# A minibinder against a spore coat protein U/FanG domain

Target, a spore coat protein U/FanG domain-containing protein from Alcaligenaceae: MNSLSRYASQALLGGLVLLGSAGGASAVTTSSQFNVLINVQPSCTFTTAPTDLNFGSVASSGQATGSTEFDLQCTTGTAPVISLTSGNSWTMKGVDTTPYNNTSATIAYTLYSDSSYSTQWDDTHTKTAVNDGSAQHFTVYGKVPATGTVVGNFKDTVTVTLTY

Starting minibinder, 69 residues: MTAYFEIDGKNDASQIAQIAADFFRLFDLDGDDDSKVTLYIFDREDGKRYEFTRERKDGTITDSQKRLN

The predicted pose of the binder on its target:
Amino acid sequence: MNSLSRYASQALLGGLVLLGSAGGASAVTTSSQFNVLINVQPSCTFTTAPTDLNFGSVASSGQATGSTEFDLQCTTGTAPVISLTSGNSWTMKGVDTTPYNNTSATIAYTLYSDSSYSTQWDDTHTKTAVNDGSAQHFTVYGKVPATGTVVGNFKDTVTVTLTY
Amino acid sequence: MTAYFEIDGKNDASQIAQIAADFFRLFDLDGDDDSKVTLYIFDREDGKRYEFTRERKDGTITDSQKRLN
Repeated sequence: MNSLSRYASQALLGGLVLLGSAGGASAVTTSSQFNVLINVQPSCTFTTAPTDLNFGSVASSGQATGSTEFDLQCTTGTAPVISLTSGNSWTMKGVDTTPYNNTSATIAYTLYSDSSYSTQWDDTHTKTAVNDGSAQHFTVYGKVPATGTVVGNFKDTVTVTLTY
Repeated sequence: MTAYFEIDGKNDASQIAQIAADFFRLFDLDGDDDSKVTLYIFDREDGKRYEFTRERKDGTITDSQKRLN
């Protein structure tokens, strides 16, 4: 049976009753559905990664301060705990660089979350990000209370860890 | 798993961190199983070396990074 609605638009060939009318075309609507799915997991990204904290060139038996910054952005609802871990028990070790021979010497330092050097930041004294989905700015303040008497270059490696 | 990247070109520390973040997204699709992935990046342009780690353990995610040299 051809579609009555089509023959009604041709209107004319007449014949058998249109039947009823064409308006008698019965259409049953059939529908189906499929899902469109996405999974968005919690994540954190350094939008500005930390750079080296360089105390600079300082006098023997002096004090030094320095800082570095980073920005962190997390998915909304994600508030990481931020810890800092020293590679050498919070000491910078002498680096073998000509003409210096200082590899057995160390210089102690501490990292802080505040510019007054009062709130230590390490692997047990941590910060928690405020999670509103925007970029958050952090400053790491460092202090060397005494450089000692051994000249040369000194380094420690710090790991930044986010737990969420 | 451990992976090693060597890169060229003008990359600052933030671009290096983004490369690591993009790499780790490949493992977010493994579901909730425990895993640990470490990525080392050597930037040939300035000689800097980086270590990035993502660990999922008991549902907790721990991301770490450090400069090696």

The site comprised the target's strand residues Cys44 to Thr48, Lys155 and Thr157 to Tyr164, with loop residues Gln41 and Ala49 to Asp52. The binder's fourth strand paired with target Val160, Leu162 and Tyr164 through backbone hydrogen bonds, while its first helix reached target Ala49.

All structures, and all judgments of stronger or weaker binding, were computed rather than measured. Each step mutated the baseline, meaning the best binder up to that point.

## Step 1: Ala17Gly and Asn69Leu

Ala17, in the first helix, grazed target Phe46 and Ala49, and the terminal Asn69 grazed target Lys155. The variant was predicted to associate less readily than the baseline and was dropped. It could not be placed reliably on the target. Glycine may have loosened the helix, although the two mutations were not separated.

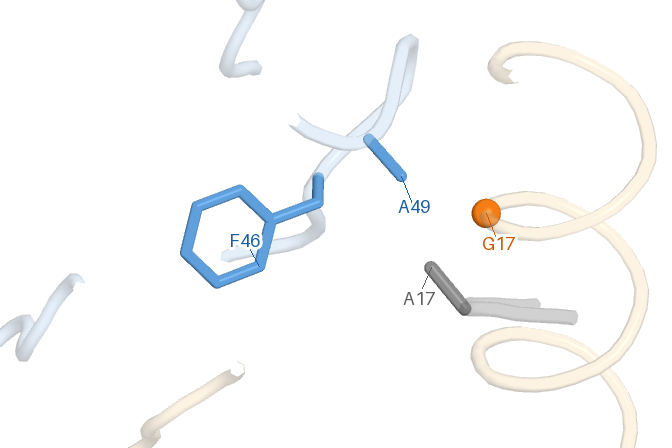
Ala17Gly beside target Phe46 and Ala49, with the old side chain gray, the new one orange and target residues blue. Dashes in these pictures mark polar contacts in a single prediction; the text goes by what most predictions agree on, which may be fewer bonds.

## Step 2: Arg25Val and Asp28Ser

Helix residue Arg25 brushed target Thr45, and loop residue Asp28 brushed target Gln41. Predicted affinity was about the same, so the baseline stayed. Val25 lightly touched target Gln41 and Ser28 hydrogen-bonded to it, but an exposed bond may gain little over one to water.

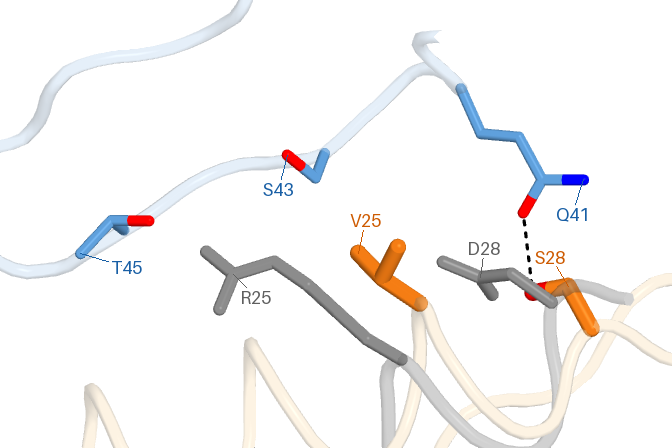
Asp28Ser and Arg25Val with target Gln41, Ser43 and Thr45.

## Step 3: Gln65Glu

Gln65, in the fourth strand, rested against target Phe46 and shared a backbone hydrogen bond with target Val160. The interface was predicted to bind worse, and the mutation was discarded. No dependable arrangement emerged. Glutamate has nearly the shape of glutamine, so the likely cost was a charge in nonpolar surroundings.

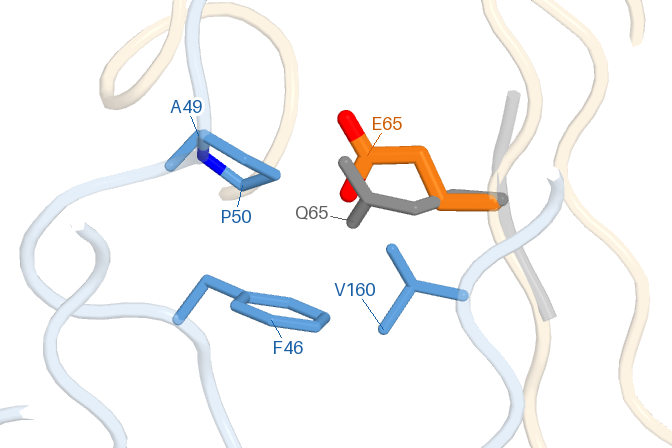
Gln65Glu, overlaid on the earlier pose, with target Phe46, Ala49, Pro50 and Val160.

## Step 4: Ile61Val and Asp63Asn

Both strand residues lay against target Tyr164. Ile61 bonded to its backbone, while Asp63 hydrogen-bonded to its side chain and to the backbone of target Leu162. The variant was expected to associate less readily and was set aside. Its placement was uncertain; a smaller residue 61 or an uncharged residue 63 could have weakened the hold on the tyrosine.

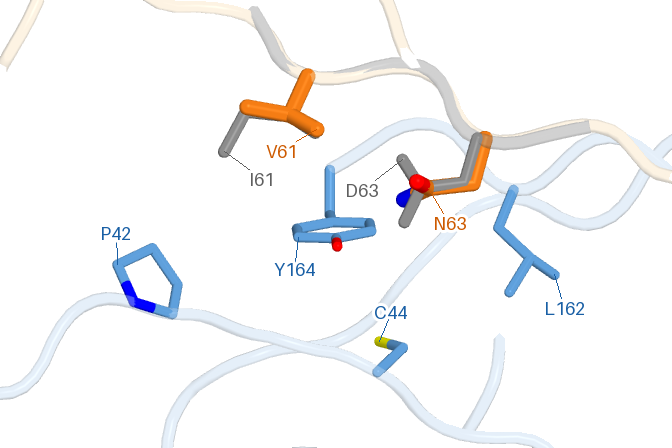
Asp63Asn and Ile61Val, overlaid on the earlier pose, with target Pro42, Cys44, Leu162 and Tyr164.

## Step 5: Ser64Thr

Ser64 sat against target Thr161 across the paired strands. Computed affinity was essentially unchanged, and serine was retained. Thr64 also reached target Thr159, but the extra contact apparently added little.

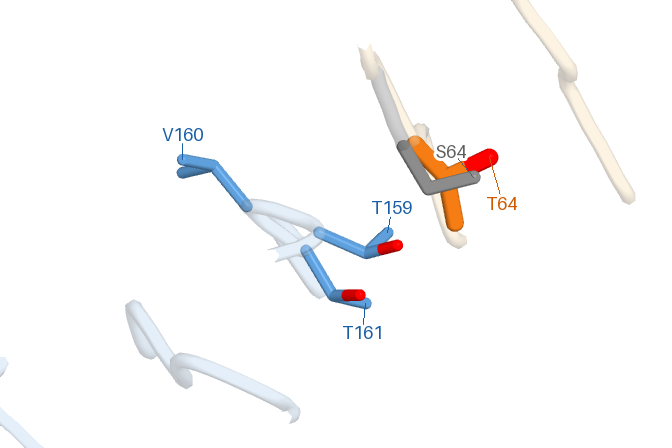
Ser64Thr with target Thr159, Val160 and Thr161.

## Step 6: Phe5Pro

Loop residue Phe5 had no lasting contact with the target. The variant was predicted to bind better and became the baseline. Pro5 made no lasting contact either, so the interface did not explain the gain; proline may have restrained the binder's own backbone.

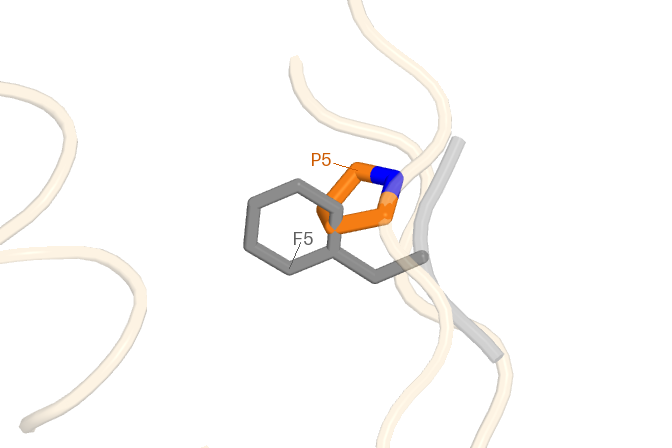
Phe5Pro, with no target residue near enough to draw.

## Step 7: Thr62Val and Asp63Pro

Thr62 skimmed target Thr161, Leu162 and Thr163, while Asp63 held target Leu162 and Tyr164. The variant was predicted to associate far less readily and was rejected. No reliable complex was obtained. Proline lacks the amide hydrogen used in strand pairing, making it the likelier cause, though Val62 was not tested alone.

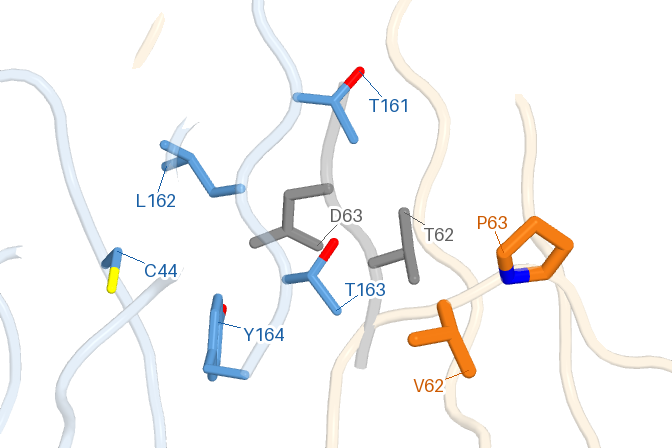
Asp63Pro and Thr62Val, overlaid on the earlier pose, with target Cys44 and Thr161 to Tyr164.

## Step 8: Gly31Thr

Loop residue Gly31 just reached target Gln41. Modelled affinity stayed about level, and the baseline stood. Thr31 made the same faint contact, suggesting a peripheral position.

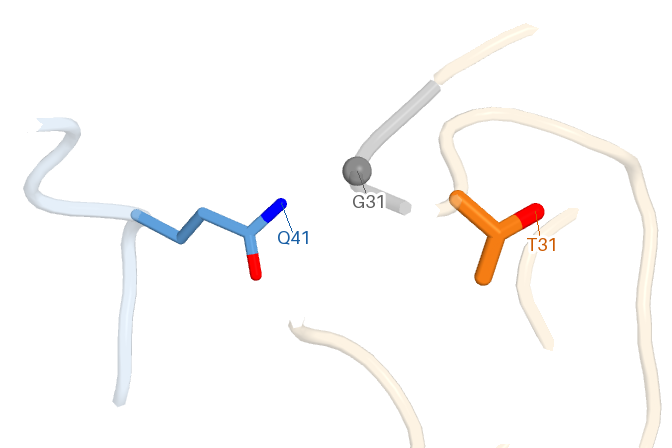
Gly31Thr beside target Gln41.

## Step 9: Ile61Val and Gln65Arg

Ile61 lay against target Tyr164 and Gln65 against target Phe46, both within the paired strand. The interface was predicted to bind far worse, and neither mutation was kept. The binding geometry was unresolved. Together with step 3, this suggested that position 65 disfavored either charge, although Val61 may have contributed.

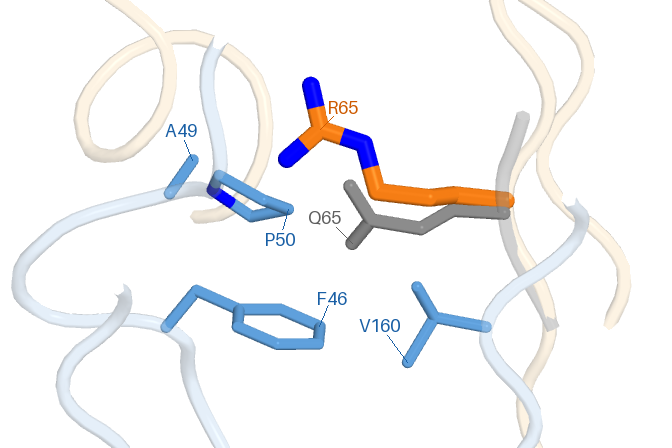
Gln65Arg, overlaid on the earlier pose, with target Phe46, Ala49, Pro50 and Val160.

## Step 10: Arg67Ser and Leu68Met

Arg67, ending the fourth strand, formed a salt bridge with target Asp52, and Leu68 grazed target Lys155. The variant was expected to associate less readily and was dropped. Its position on the target was doubtful. Serine cannot supply the salt bridge, which plausibly mattered more than the neighboring mutation.

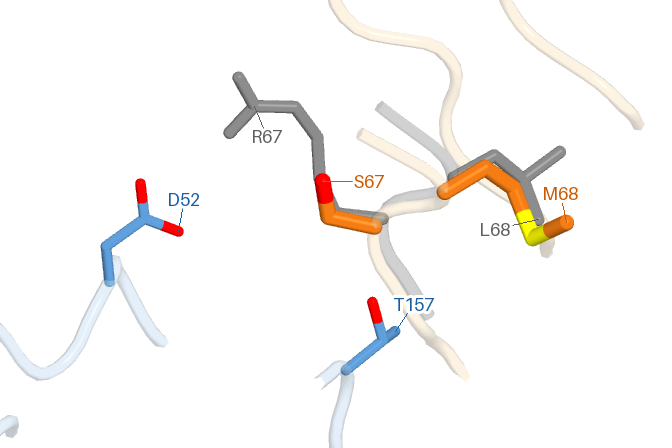
Arg67Ser and Leu68Met with target Asp52 and Thr157.

## Step 11: Ile61Leu and Gln65Val

Ile61 again started against target Tyr164, and Gln65 against target Phe46. Predicted affinity was far higher, and both mutations entered the baseline.

Leu61 preserved the contacts of isoleucine. Val65 kept its backbone bond and nestled among target Phe46, Pro50 and Val160. Valine favors strands and suits such a nonpolar patch, making it the probable, though not isolated, source of the gain.

The helix contacts also shifted: binder Ala13 gained a backbone bond to target Ala49, Ile16 met the same alanine, and Ala17 met target Thr47. Binder Ser14 lost its bond to target Ala49 and its packing against Thr48, and binder Arg54 lost its bond to target Tyr164.

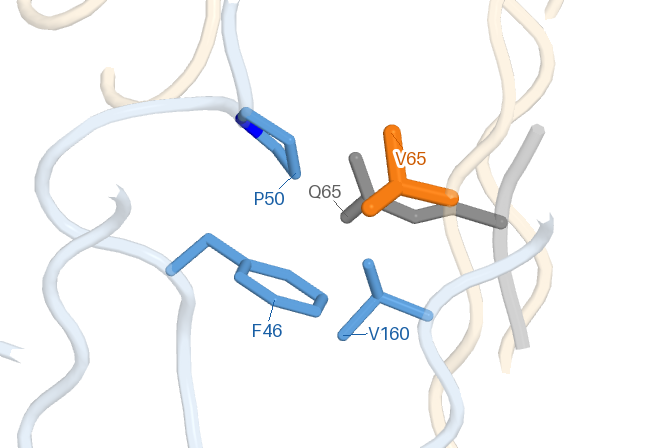
Gln65Val with target Phe46, Pro50 and Val160.

## Step 12: Phe52Leu and Thr62Ser

Phe52, in the third strand, leaned on target Phe46, and Thr62 now leaned on target Thr163. The variant was predicted to bind far worse and was discarded. It yielded no trustworthy placement. Both mutations trimmed side chains, so lost aromatic packing, a weaker strand or both could have been responsible.

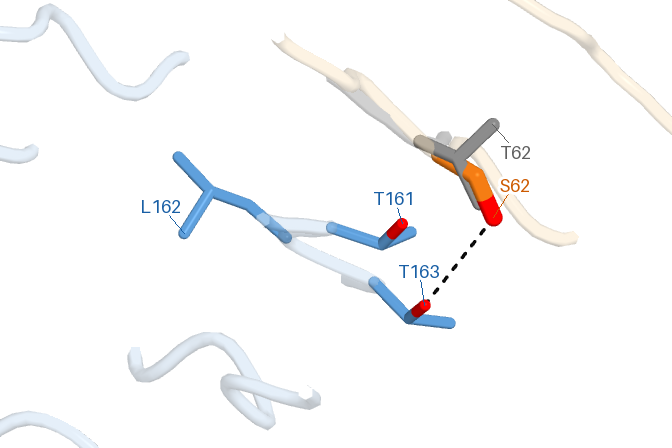
Thr62Ser with target Thr161, Leu162 and Thr163.

## Step 13: Gly31Pro

Gly31 still only brushed target Gln41. The variant was predicted to associate about as readily as the baseline, which was retained. Pro31 fitted more closely against the glutamine, but this edge again seemed to offer little.

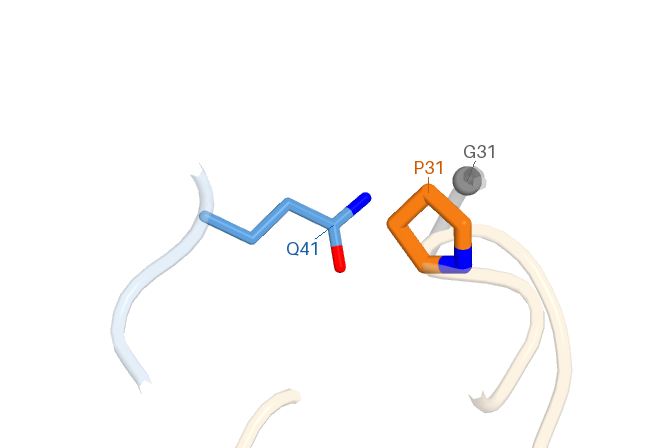
Gly31Pro beside target Gln41.

## Step 14: Leu61Val and Ser64Thr

Leu61 adjoined target Tyr164, and Ser64 adjoined target Thr161. Computed affinity was about the same, so neither mutation was adopted. Val61 kept the packing and backbone bond, and Thr64 added target Thr159. Binder Arg54 regained its bond to target Tyr164, while Thr62 lost its packing against target Thr163. Valine's tolerance here pointed toward Asn63 and Arg65 as the liabilities in steps 4 and 9, albeit on different baselines.

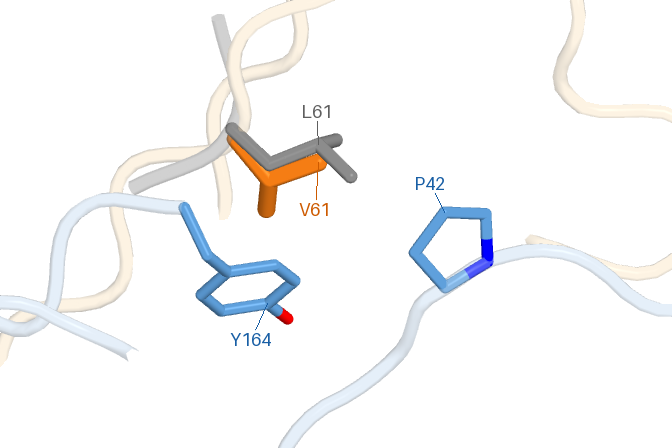
Leu61Val with target Pro42 and Tyr164.

## Step 15: Ser14Gln and Arg54Thr

Helix residue Ser14 skimmed target Thr47 and Thr48, while Arg54, in the third strand, hydrogen-bonded to the backbone of target Cys44. The interface was predicted to bind far worse, and the baseline stayed. Neither new residue held a steady contact, and binder Ala21 lost its packing against target Thr45. Threonine was probably too short to replace arginine, and glutamine may have disturbed the helix's seating.

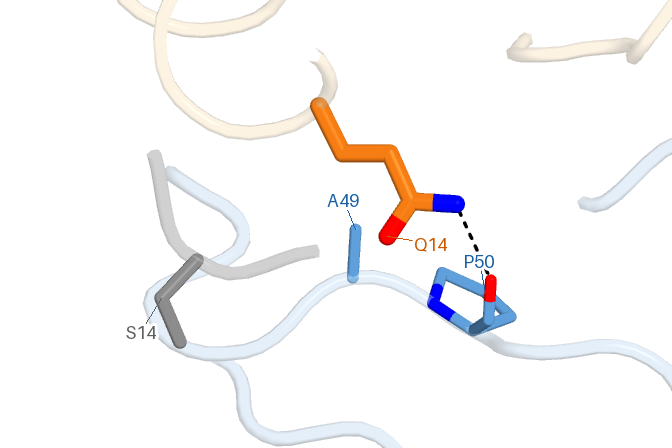
Ser14Gln, with the old binder overlaid on the new pose, near target Ala49 and Pro50.

## Step 16: Ala13Pro and Leu61Val

Ala13, at the start of the helix, touched target Ala49 and shared a backbone bond with it; Leu61 lay against target Tyr164. The variant was predicted to associate more readily, and both mutations were carried forward.

Pro13 kept that bond and spread across target Thr48, Ala49 and Thr51, whereas Val61 reproduced leucine's contacts. Proline is well suited to a helix's first turn and, given step 14, was the likelier contributor.

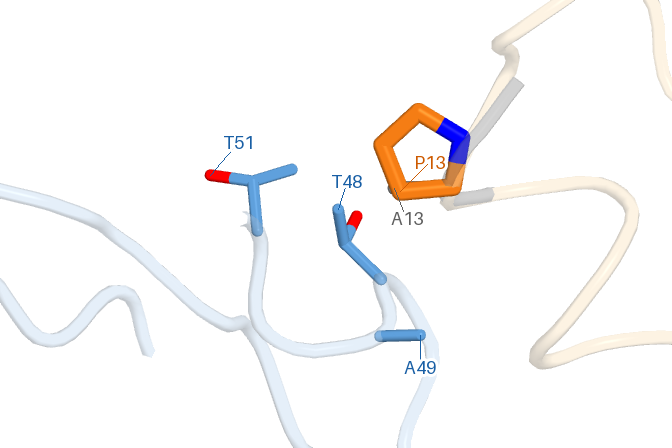
Ala13Pro with target Thr48, Ala49 and Thr51.

## Step 17: Tyr40Arg and Arg54Lys

Tyr40, in the second strand, had no persistent target contact, and Arg54 bonded to the backbone of target Cys44. Predicted affinity was about equal, leaving the baseline in place. Arg40 also made no steady contact. Lys54 kept the bond and added one to target Tyr164, suggesting that either long, basic side chain could serve.

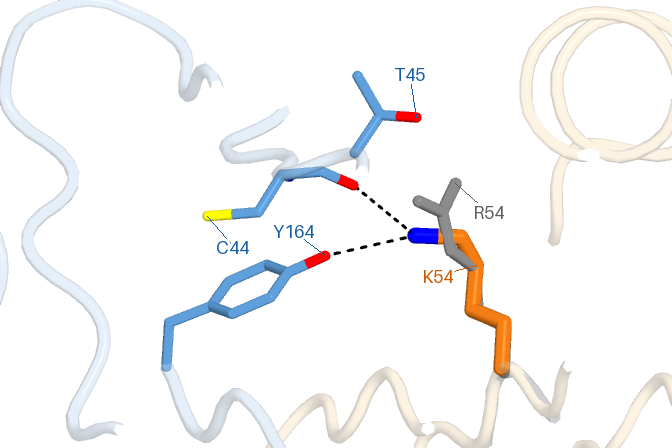
Arg54Lys with target Cys44, Thr45 and Tyr164.

## Step 18: Gly9Val and Asp63His

Loop residue Gly9 had no steady target contact. Asp63 paired with target Leu162, lay against it and Tyr164, and hydrogen-bonded to the tyrosine. The variant was predicted to bind worse and was rejected.

Val9 gained no lasting contact. His63 kept the strand pairing but traded the tyrosine contacts for target Phe46 and the backbone of Cys44, to which binder Arg54 no longer bonded. This rearrangement may have been costly, though strain from Val9 was not excluded.

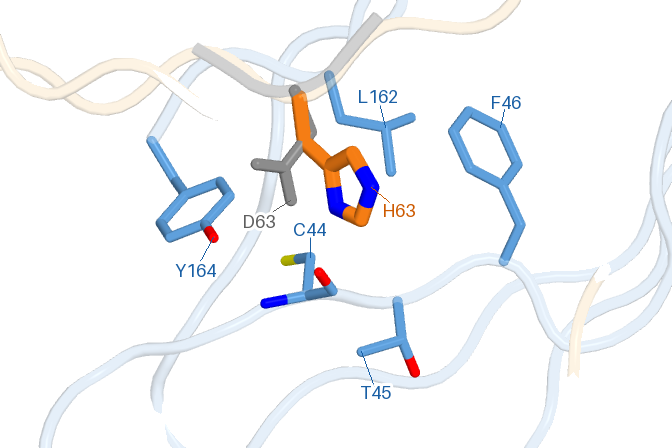
Asp63His with target Cys44, Thr45, Phe46, Leu162 and Tyr164.

## The resulting design

The best design came from step 16: MTAYPEIDGKNDPSQIAQIAADFFRLFDLDGDDDSKVTLYIFDREDGKRYEFTRERKDGTVTDSVKRLN

It differed from the start by Phe5Pro, Ala13Pro, Ile61Val and Gln65Val. It was predicted to bind far better, with a confidently modelled interface.

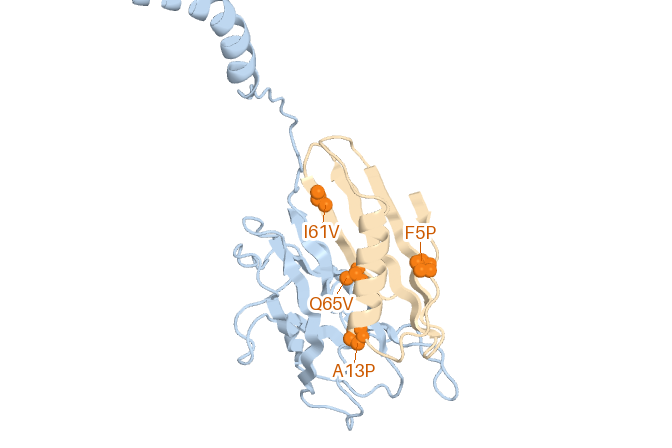
The final complex, with the target pale blue, the binder pale orange and the changed side chains as orange spheres.

## What the target wants from a binder

The predictions favored a strand paired with target Tyr164, Leu162 and Val160 through binder positions 61, 63 and 65. They favored an aliphatic residue at 61, aspartate at 63 and valine at 65, which joined binder Phe52 against target Phe46. The preferred designs also had a long, basic residue at 54 reaching target Cys44, and Arg67 opposite target Asp52. In the helix, Pro13, Ser14, Ile16 and Ala17 together covered target Phe46 to Ala49 and Thr51. Away from the interface, proline was favored at 5.

The predictions argued against charge at 65 and, on evidence from paired mutations only, against proline within the paired strand, replacing Asp63, glycine at 17, and shortening residues 52, 54 or 67. Extra contacts with target Gln41 or Thr159 brought no clear predicted benefit.